# A nanobody against a bacterial four-helix bundle protein

A glutamine stands on one helix of this bacterial four-helix bundle protein, next to a phenylalanine and about one turn from a tyrosine. Helices and adjoining loops around it formed the site for a 122-residue nanobody. Every structure and effect described here was computed, and none was measured.

Target sequence: MTENFQHKELAQGRWFSFDLMEQLGNIGSEVNRAINWKNKSDKQRSTNAFHRALELIYLTVEDKKNRKRLHEILLMREALCDFFVGQNQFKSTDQSWQKYFLQFGYAARRNRL

Starting nanobody: QVQLVESGGGVVQAGGSLRLSCAASGSGITILSMAWYRQAPGNVRRLVAAIFGSGGSTNYEDSVRGRFTISRDNAENTVSLQMNSLKPEDTAIYYCNVAAVNPRRRRLYLSWGQGTQVTVSS

Backbone model:
Amino acid sequence: MTENFQHKELAQGRWFSFDLMEQLGNIGSEVNRAINWKNKSDKQRSTNAFHRALELIYLTVEDKKNRKRLHEILLMREALCDFFVGQNQFKSTDQSWQKYFLQFGYAARRNRL
Amino acid sequence: QVQLVESGGGVVQAGGSLRLSCAASGSGITILSMAWYRQAPGNVRRLVAAIFGSGGSTNYEDSVRGRFTISRDNAENTVSLQMNSLKPEDTAIYYCNVAAVNPRRRRLYLSWGQGTQVTVSS
């Protein structure tokens, strides 16, 4: 069984060399993929992209330089989970998430995964 | 709901400086991010700078990096954009944008200011 080389590198330290804006940009790329697959009625690919976004958020929460911002990161995660797998009580939309993550895109381009 | 009050625009000579300000208010909200966008005539609104949460993490459009500084005053939920070494190409309407959550009402807000004109003359 081959292992995910990119995931192993991220877990071993590369993710933690990114600043928070770069981390948020990469999370946003996975969220955009999840939205695009959802709109094409491809539930499997949408769910896979959403789970990759959650993995990146987990690593972002574990990053010690983000300790003073955990409240905002965890609220973002809660609203995102509500959107993709919950009742959408936060009343978010495809457009609201795409606009939110657009703010971080330049940082992600510098350290794109 | 989130209310935004923008200020600080105006007319300035090339090479000059301006400071934009935007104060966000709303009951029970947590600010996820604050940003400045700009729109030149005949163009789409484009990101200029963003700051995440309570500050420290920023993102800049390449054309303003090193000249513009985004900062946040957490006590007043105010975001500022210090614009130095202004060029005629920076002429635009500048808009404040706020992403916020009310965790008790479980609502996500994306709110825009009304815009403030910045004009940089030669």
């Amino acid at each position: 069984m081959t292992e995910n080389f990119q995931h192993k590198e991220l877990a071993q330290g590369r993710w933690f060399s990114f600043d928070l804006m770069e981390q948020l940009g990469n999370i946003g790329s996975e969220v955009n993929r999840a939205i695009n697959w959802k709109n094409k009625s491809d539930k499997q690919r949408s769910t896979n992209a959403f789970h990759r976004a959650l993995e990146l958020i987990y690593l972002t929460v574990e990053d010690k330089k983000n300790r003073k911002r955990l409240h905002e990161i965890l609220l973002m995660r809660e609203a995102l989970c509500d959107f993709f797998v919950g009742q959408n009580q936060f009343k978010s939309t495809d457009q609201s998430w795409q606009k939110y993550f657009l703010q971080f895109g330049y940082a992600a381009r510098r350290n794109r995964l | 709901q989130v209310q935004l009050v923008e200020s600080g625009g105006g007319v300035v000579q090339a090479g000059g400086s301006l400071r934009l300000s935007c104060a966000a208010s709303g009951s029970g909200i947590t600010i996820l991010s604050m940003a400045w966008y700009r729109q030149a005539p005949g163009n789409v609104r484009r990101l200029v700078a963003a700051i995440f949460g309570s500050g420290g993490s920023t993102n800049y459009e390449d054309s303003v990096r090193g000249r513009f500084t985004i900062s946040r005053d957490n006590a007043e939920n105010t975001v500022s954009l210090q614009m130095n070494s202004l060029k005629p190409e920076d002429t635009a309407i500048y808009y404040c944008n706020v992403a916020a959550v009310n965790p008790r009402r479980r609502r996500l807000y994306l709110s825009w200011g009304q815009g403030t004109q910045v004009t940089v003359s030669s």

Residues are numbered sequentially along each chain, without an antibody numbering scheme. Each step made substitutions in the nanobody and was compared with the parent, the best design up to that point.

## 1. S33->Q/R106->Y

In CDR1, S33 hydrogen-bonded to target Q103. In CDR3, R106 formed a salt bridge with target E78, lay against Q89 and F90, and shared a backbone hydrogen bond with F90. The pair of substitutions was predicted to destabilize the complex greatly, and no reliable pose emerged. Lost charge or crowding near Q103 could have been responsible.

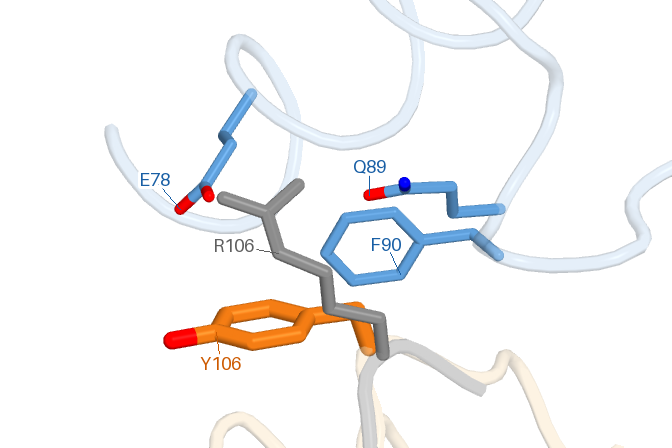
R106->Y overlaid on the parent's pose, with the old side chain gray, the new one orange and target E78, Q89 and F90 blue. These views use one predicted model apiece and draw its polar contacts as dashes; the text goes by what most predictions agree on, which may be fewer bonds.

## 2. R107->L

R107 of CDR3 rested against target K91. Leucine was expected to reduce affinity, and the variant could not be placed with confidence. The contacts do not explain this, since removing a positive charge beside a lysine might have seemed helpful.

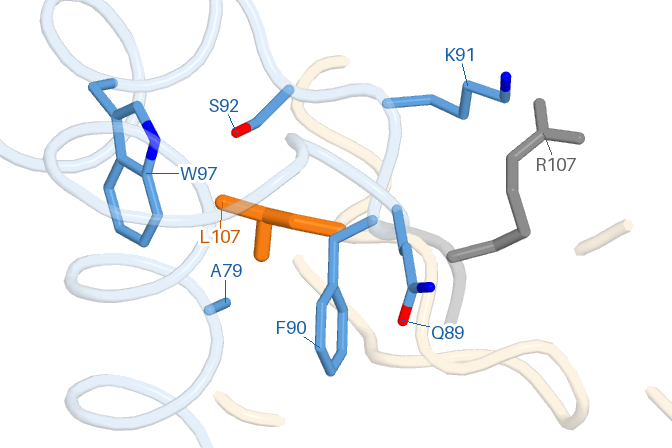
R107->L overlaid on the parent's pose, near target F90, K91 and S92.

## 3. T58->W

T58 in CDR2 only grazed target M21. Tryptophan was predicted to weaken binding and left the pose uncertain. Its bulk may have disturbed the neighboring nanobody residues S57 and N59, which both touched the target.

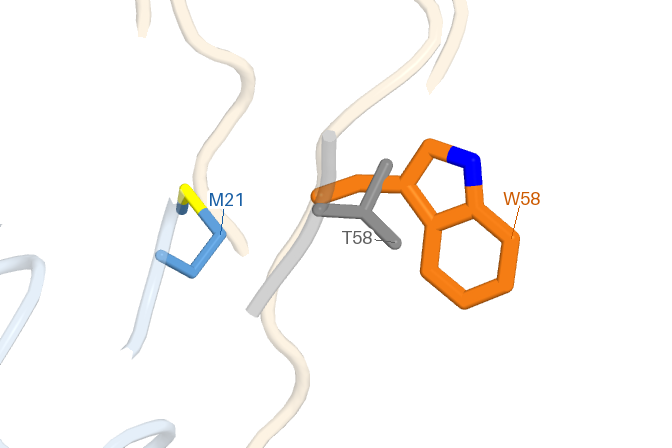
T58->W beside target M21.

## 4. I31->T/R106->L

I31 of CDR1 made marginal contact with target E72, while R106 paired with target E78. Together the substitutions were expected to reduce affinity sharply. No dependable pose was found. Leucine, like tyrosine, cannot form a salt bridge, although the change at 31 may also have contributed.

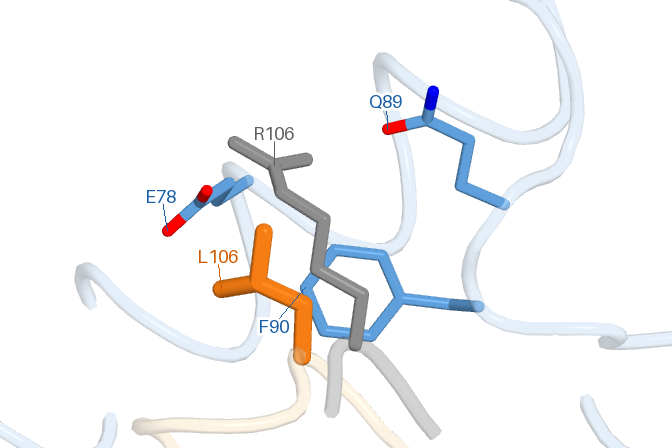
R106->L overlaid on the parent's pose, with target E78, Q89 and F90.

## 5. L32->H

L32 in CDR1 lay against target E72. A large weakening of binding was predicted for histidine, with no trustworthy pose. A flat, polar ring may fit poorly in space that suited an aliphatic side chain.

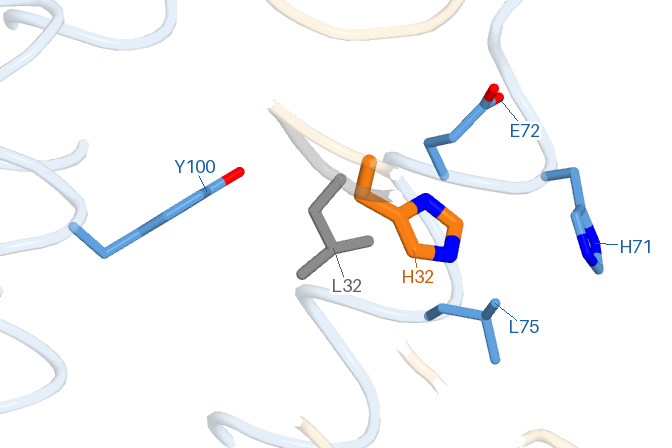
L32->H overlaid on the parent's pose, among target H71, E72, L75 and Y100.

## 6. G55->Q/L110->F

G55 of CDR2 made a backbone hydrogen bond to target R69, and L110 of CDR3 touched target S96. The combination was predicted to stabilize the complex and became the parent.

Q55 kept the backbone bond and leaned on target K68 and R69, while F110 reached target Y100 as well as S96. Nanobody S54, N97 and R106 gained hydrogen bonds to target E72, Q103 and Q89, respectively, though nanobody F52 lost contact with R69. The broader interface may explain the gain, but this step could not assign it to either substitution.

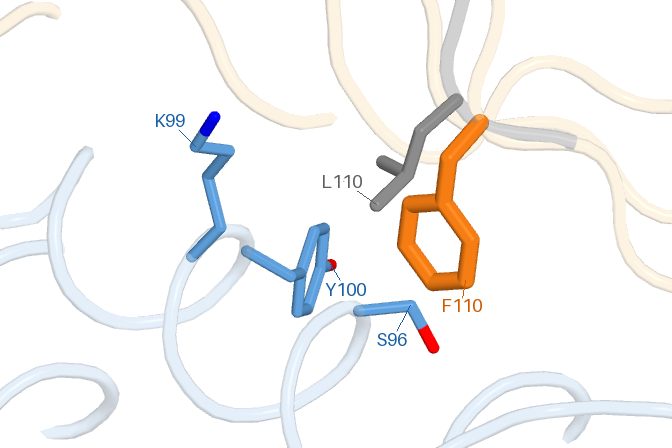
L110->F with target S96, K99 and Y100.

## 7. S54->A

S54 in CDR2 hydrogen-bonded to target E72 through both backbone and side chain. Alanine was expected to leave affinity about the same, and the parent was retained. Only the backbone bond survived, suggesting that the hydroxyl added little.

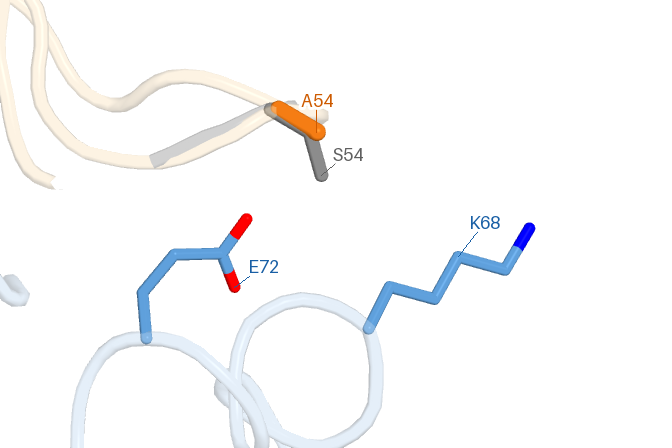
S54->A near target K68 and E72.

## 8. S57->F

S57 of CDR2 sat against target L20 and M21. Phenylalanine was predicted to destabilize the complex, and its placement was uncertain. These hydrophobic neighbors may have left too little room for a ring.

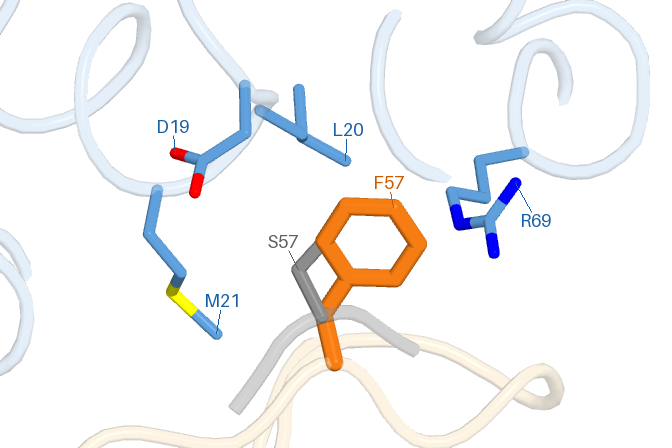
S57->F with target D19, L20, M21 and R69.

## 9. A50->Y

The methyl group of A50, in CDR2, touched target Q103. With tyrosine, binding was predicted to weaken greatly, and no reliable pose remained. A large side chain probably obstructed the close approach of Q103.

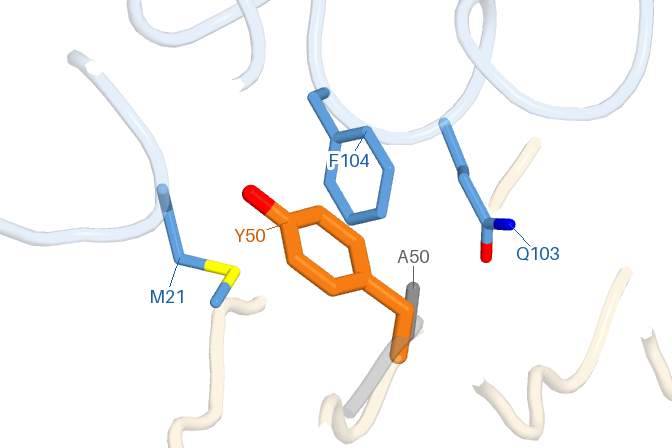
A50->Y with target M21, Q103 and F104.

## 10. F52->I

F52 in CDR2 nestled among target L20, L24, E72, I73 and F104. Isoleucine was expected to reduce affinity substantially and gave no convincing pose. Hydrophobicity alone seemed insufficient: a shorter, branched side chain probably could not fill the space occupied by the ring.

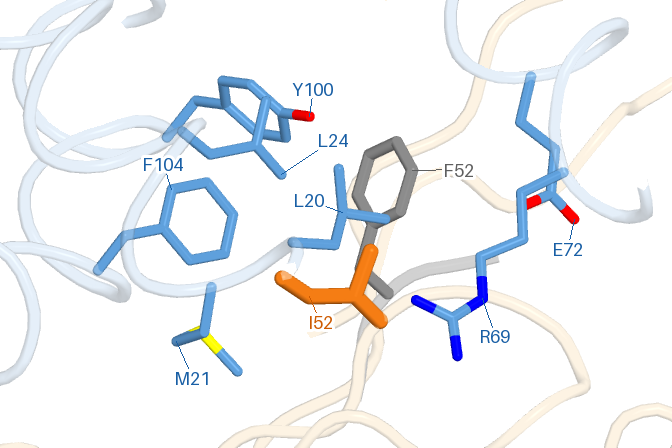
F52->I among target L20, L24, E72 and F104.

## 11. F52->N

The same ring, with its largely nonpolar surroundings, was next replaced by asparagine. This was predicted to destabilize the complex severely, again without a dependable pose. Asparagine is both smaller and polar, and the two results together suggested a need for the size and shape of the ring.

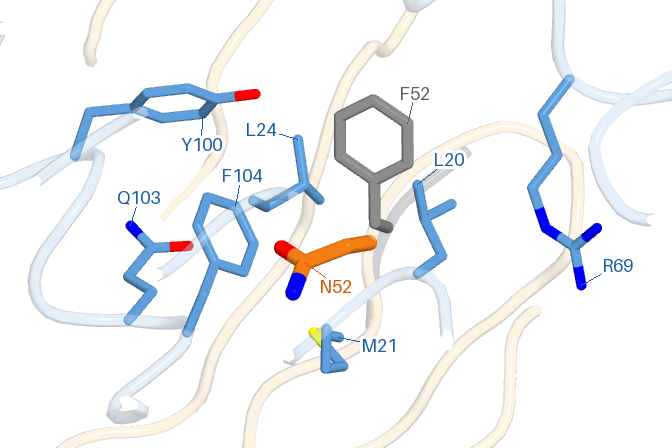
F52->N overlaid on the parent's pose, among target L20, L24 and F104.

## 12. R107->Y

In this parent, R107 touched target K91, bringing two positive charges close together. A steep fall in affinity was expected with tyrosine, and the pose was unresolved. As with leucine, the contacts offered no explanation; arginine may instead support the shape or solvation of the loop.

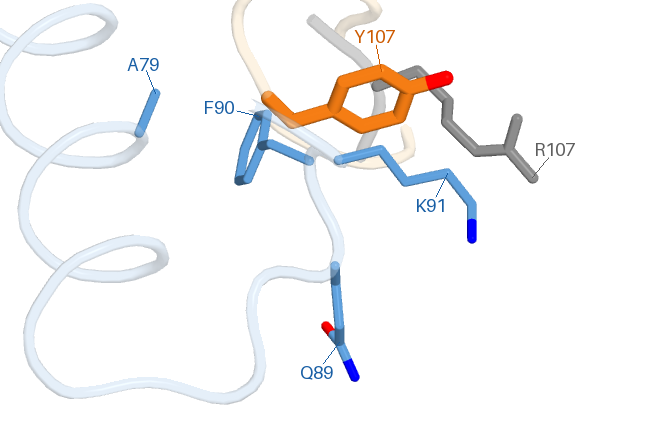
R107->Y overlaid on the parent's pose, near target Q89, F90 and K91.

## 13. F110->D

F110 lay against target S96 and Y100. Aspartate was predicted to strengthen binding greatly, and this variant became the parent.

D110 gave up those contacts to lie against target K99 and form a salt bridge with it. Nanobody N97 switched its hydrogen bond from target Q103 to K99, framework Y37 bonded to Q103, and nanobody L108 reached target A79. The likely reason for the gain was charge complementarity with the lysine, which neither leucine nor phenylalanine could offer.

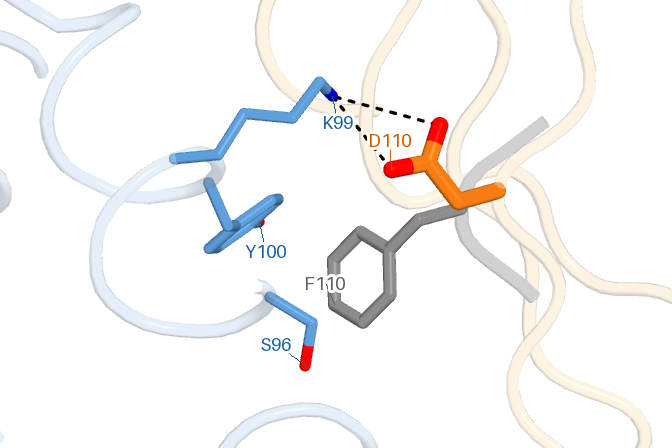
F110->D with target S96, K99 and Y100.

## 14. S33->W/S54->N

S33 hydrogen-bonded to target Q103, and S54 to target E72. The double substitution was predicted to weaken binding severely and yielded no credible pose. Crowding at 33 would fit both this result and step 1, but neither step changed that position alone.

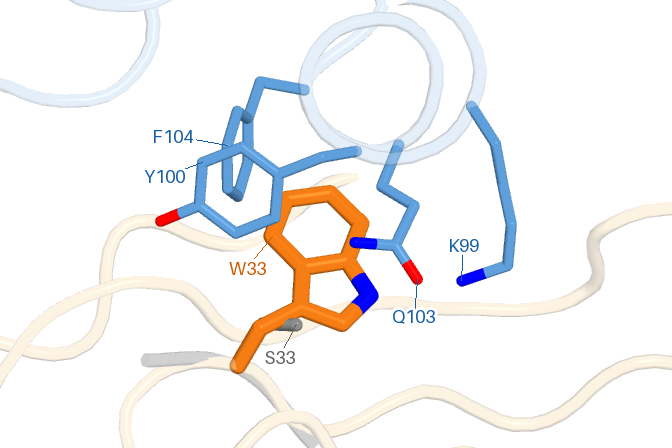
S33->W overlaid on the parent's pose, with target Y100, Q103 and F104.

## 15. L108->M

L108 of CDR3 touched target A79, F90, S92 and W97, and shared a backbone hydrogen bond with F90. Methionine was predicted to leave the stability of the complex essentially unchanged and was not carried forward. It kept the backbone bond and the W97 contact, which may have sufficed. Elsewhere, nanobody L32 reached target M76, while V101 lost target L75.

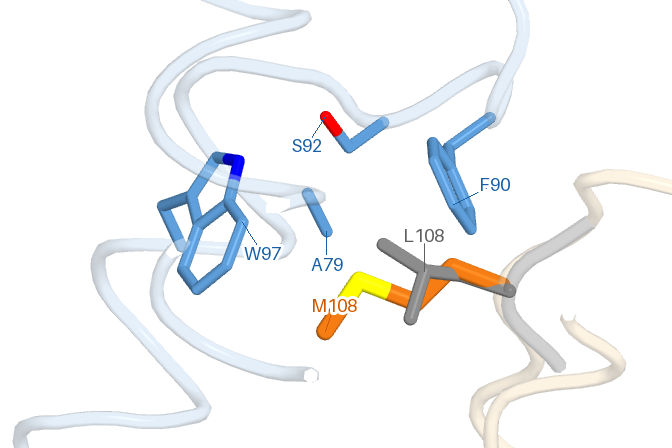
L108->M with target A79, F90, S92 and W97.

## 16. N97->T

N97 in CDR3 hydrogen-bonded to target K99. No appreciable change in affinity was expected with threonine, so the parent stayed. T97 preserved the bond and also rested on the lysine, while a few contacts shifted and the bond from nanobody Y37 to target Q103 disappeared. Either small polar residue apparently served.

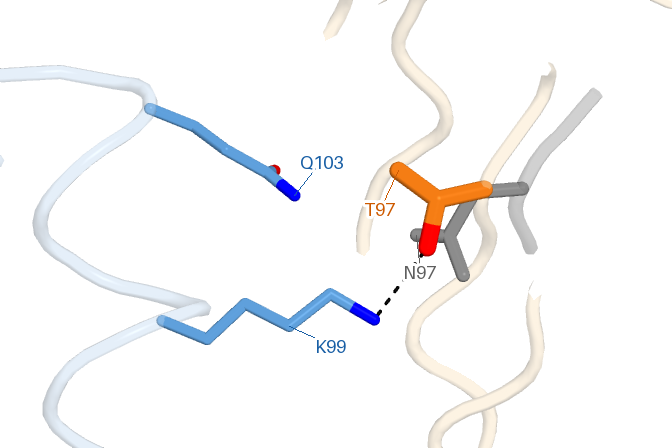
N97->T with target K99 and Q103.

## 17. Q55->G

Q55 touched target R69 and hydrogen-bonded to it through the backbone. The return to glycine was predicted to strengthen binding, giving a new parent.

G55 scarcely contacted R69, so the contacts do not account for the gain. Glycine may better suit the backbone geometry of this loop. The result also cast doubt on any contribution from glutamine in step 6, although position 110 had changed since then.

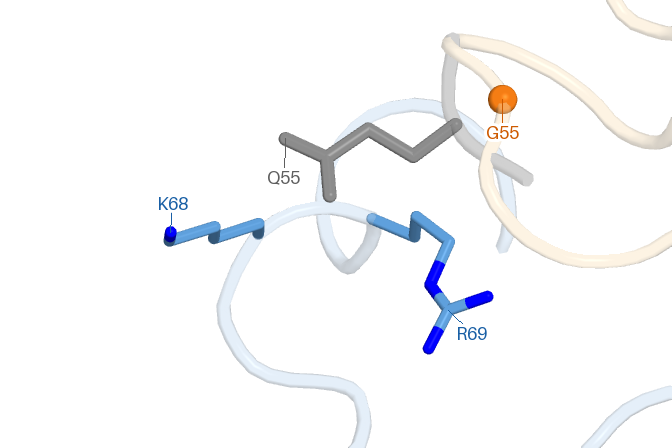
Q55->G beside target K68 and R69.

## 18. L32->F/R106->Q

L32 touched target E72 and Y100 and made a backbone hydrogen bond to Y100. R106 formed salt bridges with target E78 and D82, hydrogen-bonded to Q89, and lay against Q89 and F90. These substitutions were predicted to destabilize the complex greatly.

F32 touched target L75, M76 and Y100 but lost the backbone bond and the E72 contact. Q106 retained only its interactions with Q89. Nanobody D62 gained a salt bridge to target R110, apparently without compensating. Loss of charge at 106 was a plausible cause, though the two substitutions were not separated.

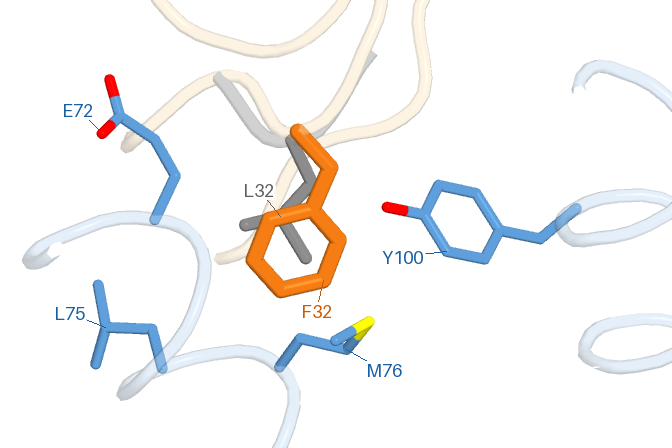
L32->F among target E72, L75, M76 and Y100.

## The best design

The best design came from step 17. With glycine restored at 55, it differed from the start only by L110->D. It had a confidently modelled interface and was predicted to bind far more strongly than the starting nanobody.

Final nanobody: QVQLVESGGGVVQAGGSLRLSCAASGSGITILSMAWYRQAPGNVRRLVAAIFGSGGSTNYEDSVRGRFTISRDNAENTVSLQMNSLKPEDTAIYYCNVAAVNPRRRRLYDSWGQGTQVTVSS

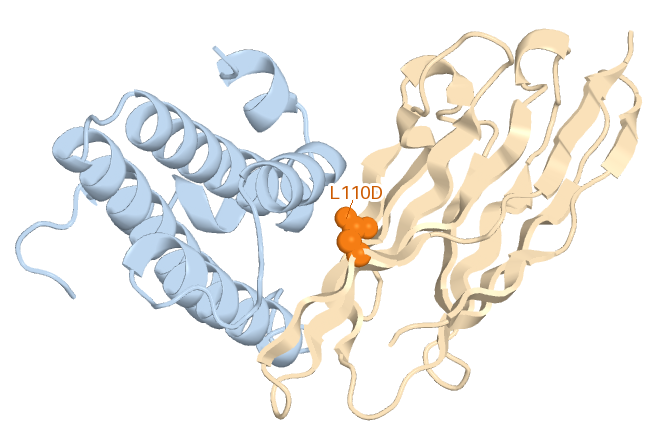
The final complex, with the target pale blue, the nanobody pale orange and the side chain that differs from the start as orange spheres.

## What the target wants from a binder

The predictions favored an acidic residue at nanobody position 110, facing target K99, and phenylalanine at 52, in the hydrophobic patch of target L20, L24, I73 and F104. Around target Q103, they favored alanine at 50 and probably serine at 33, with nanobody Y37 and N59 adding hydrogen bonds. Arginine at 106 complemented target E78 and D82, although it was only ever replaced alongside another residue. Leucine at 32, glycine at 55 and arginine at 107 were also preferred to the alternatives tried.

There was latitude for alanine at 54, threonine at 97 and methionine at 108, each of which kept a hydrogen bond to the target. The predictions argued against bulky aromatic residues at 50, 57 and 58, smaller side chains at 52, histidine at 32, and leucine or tyrosine at 107.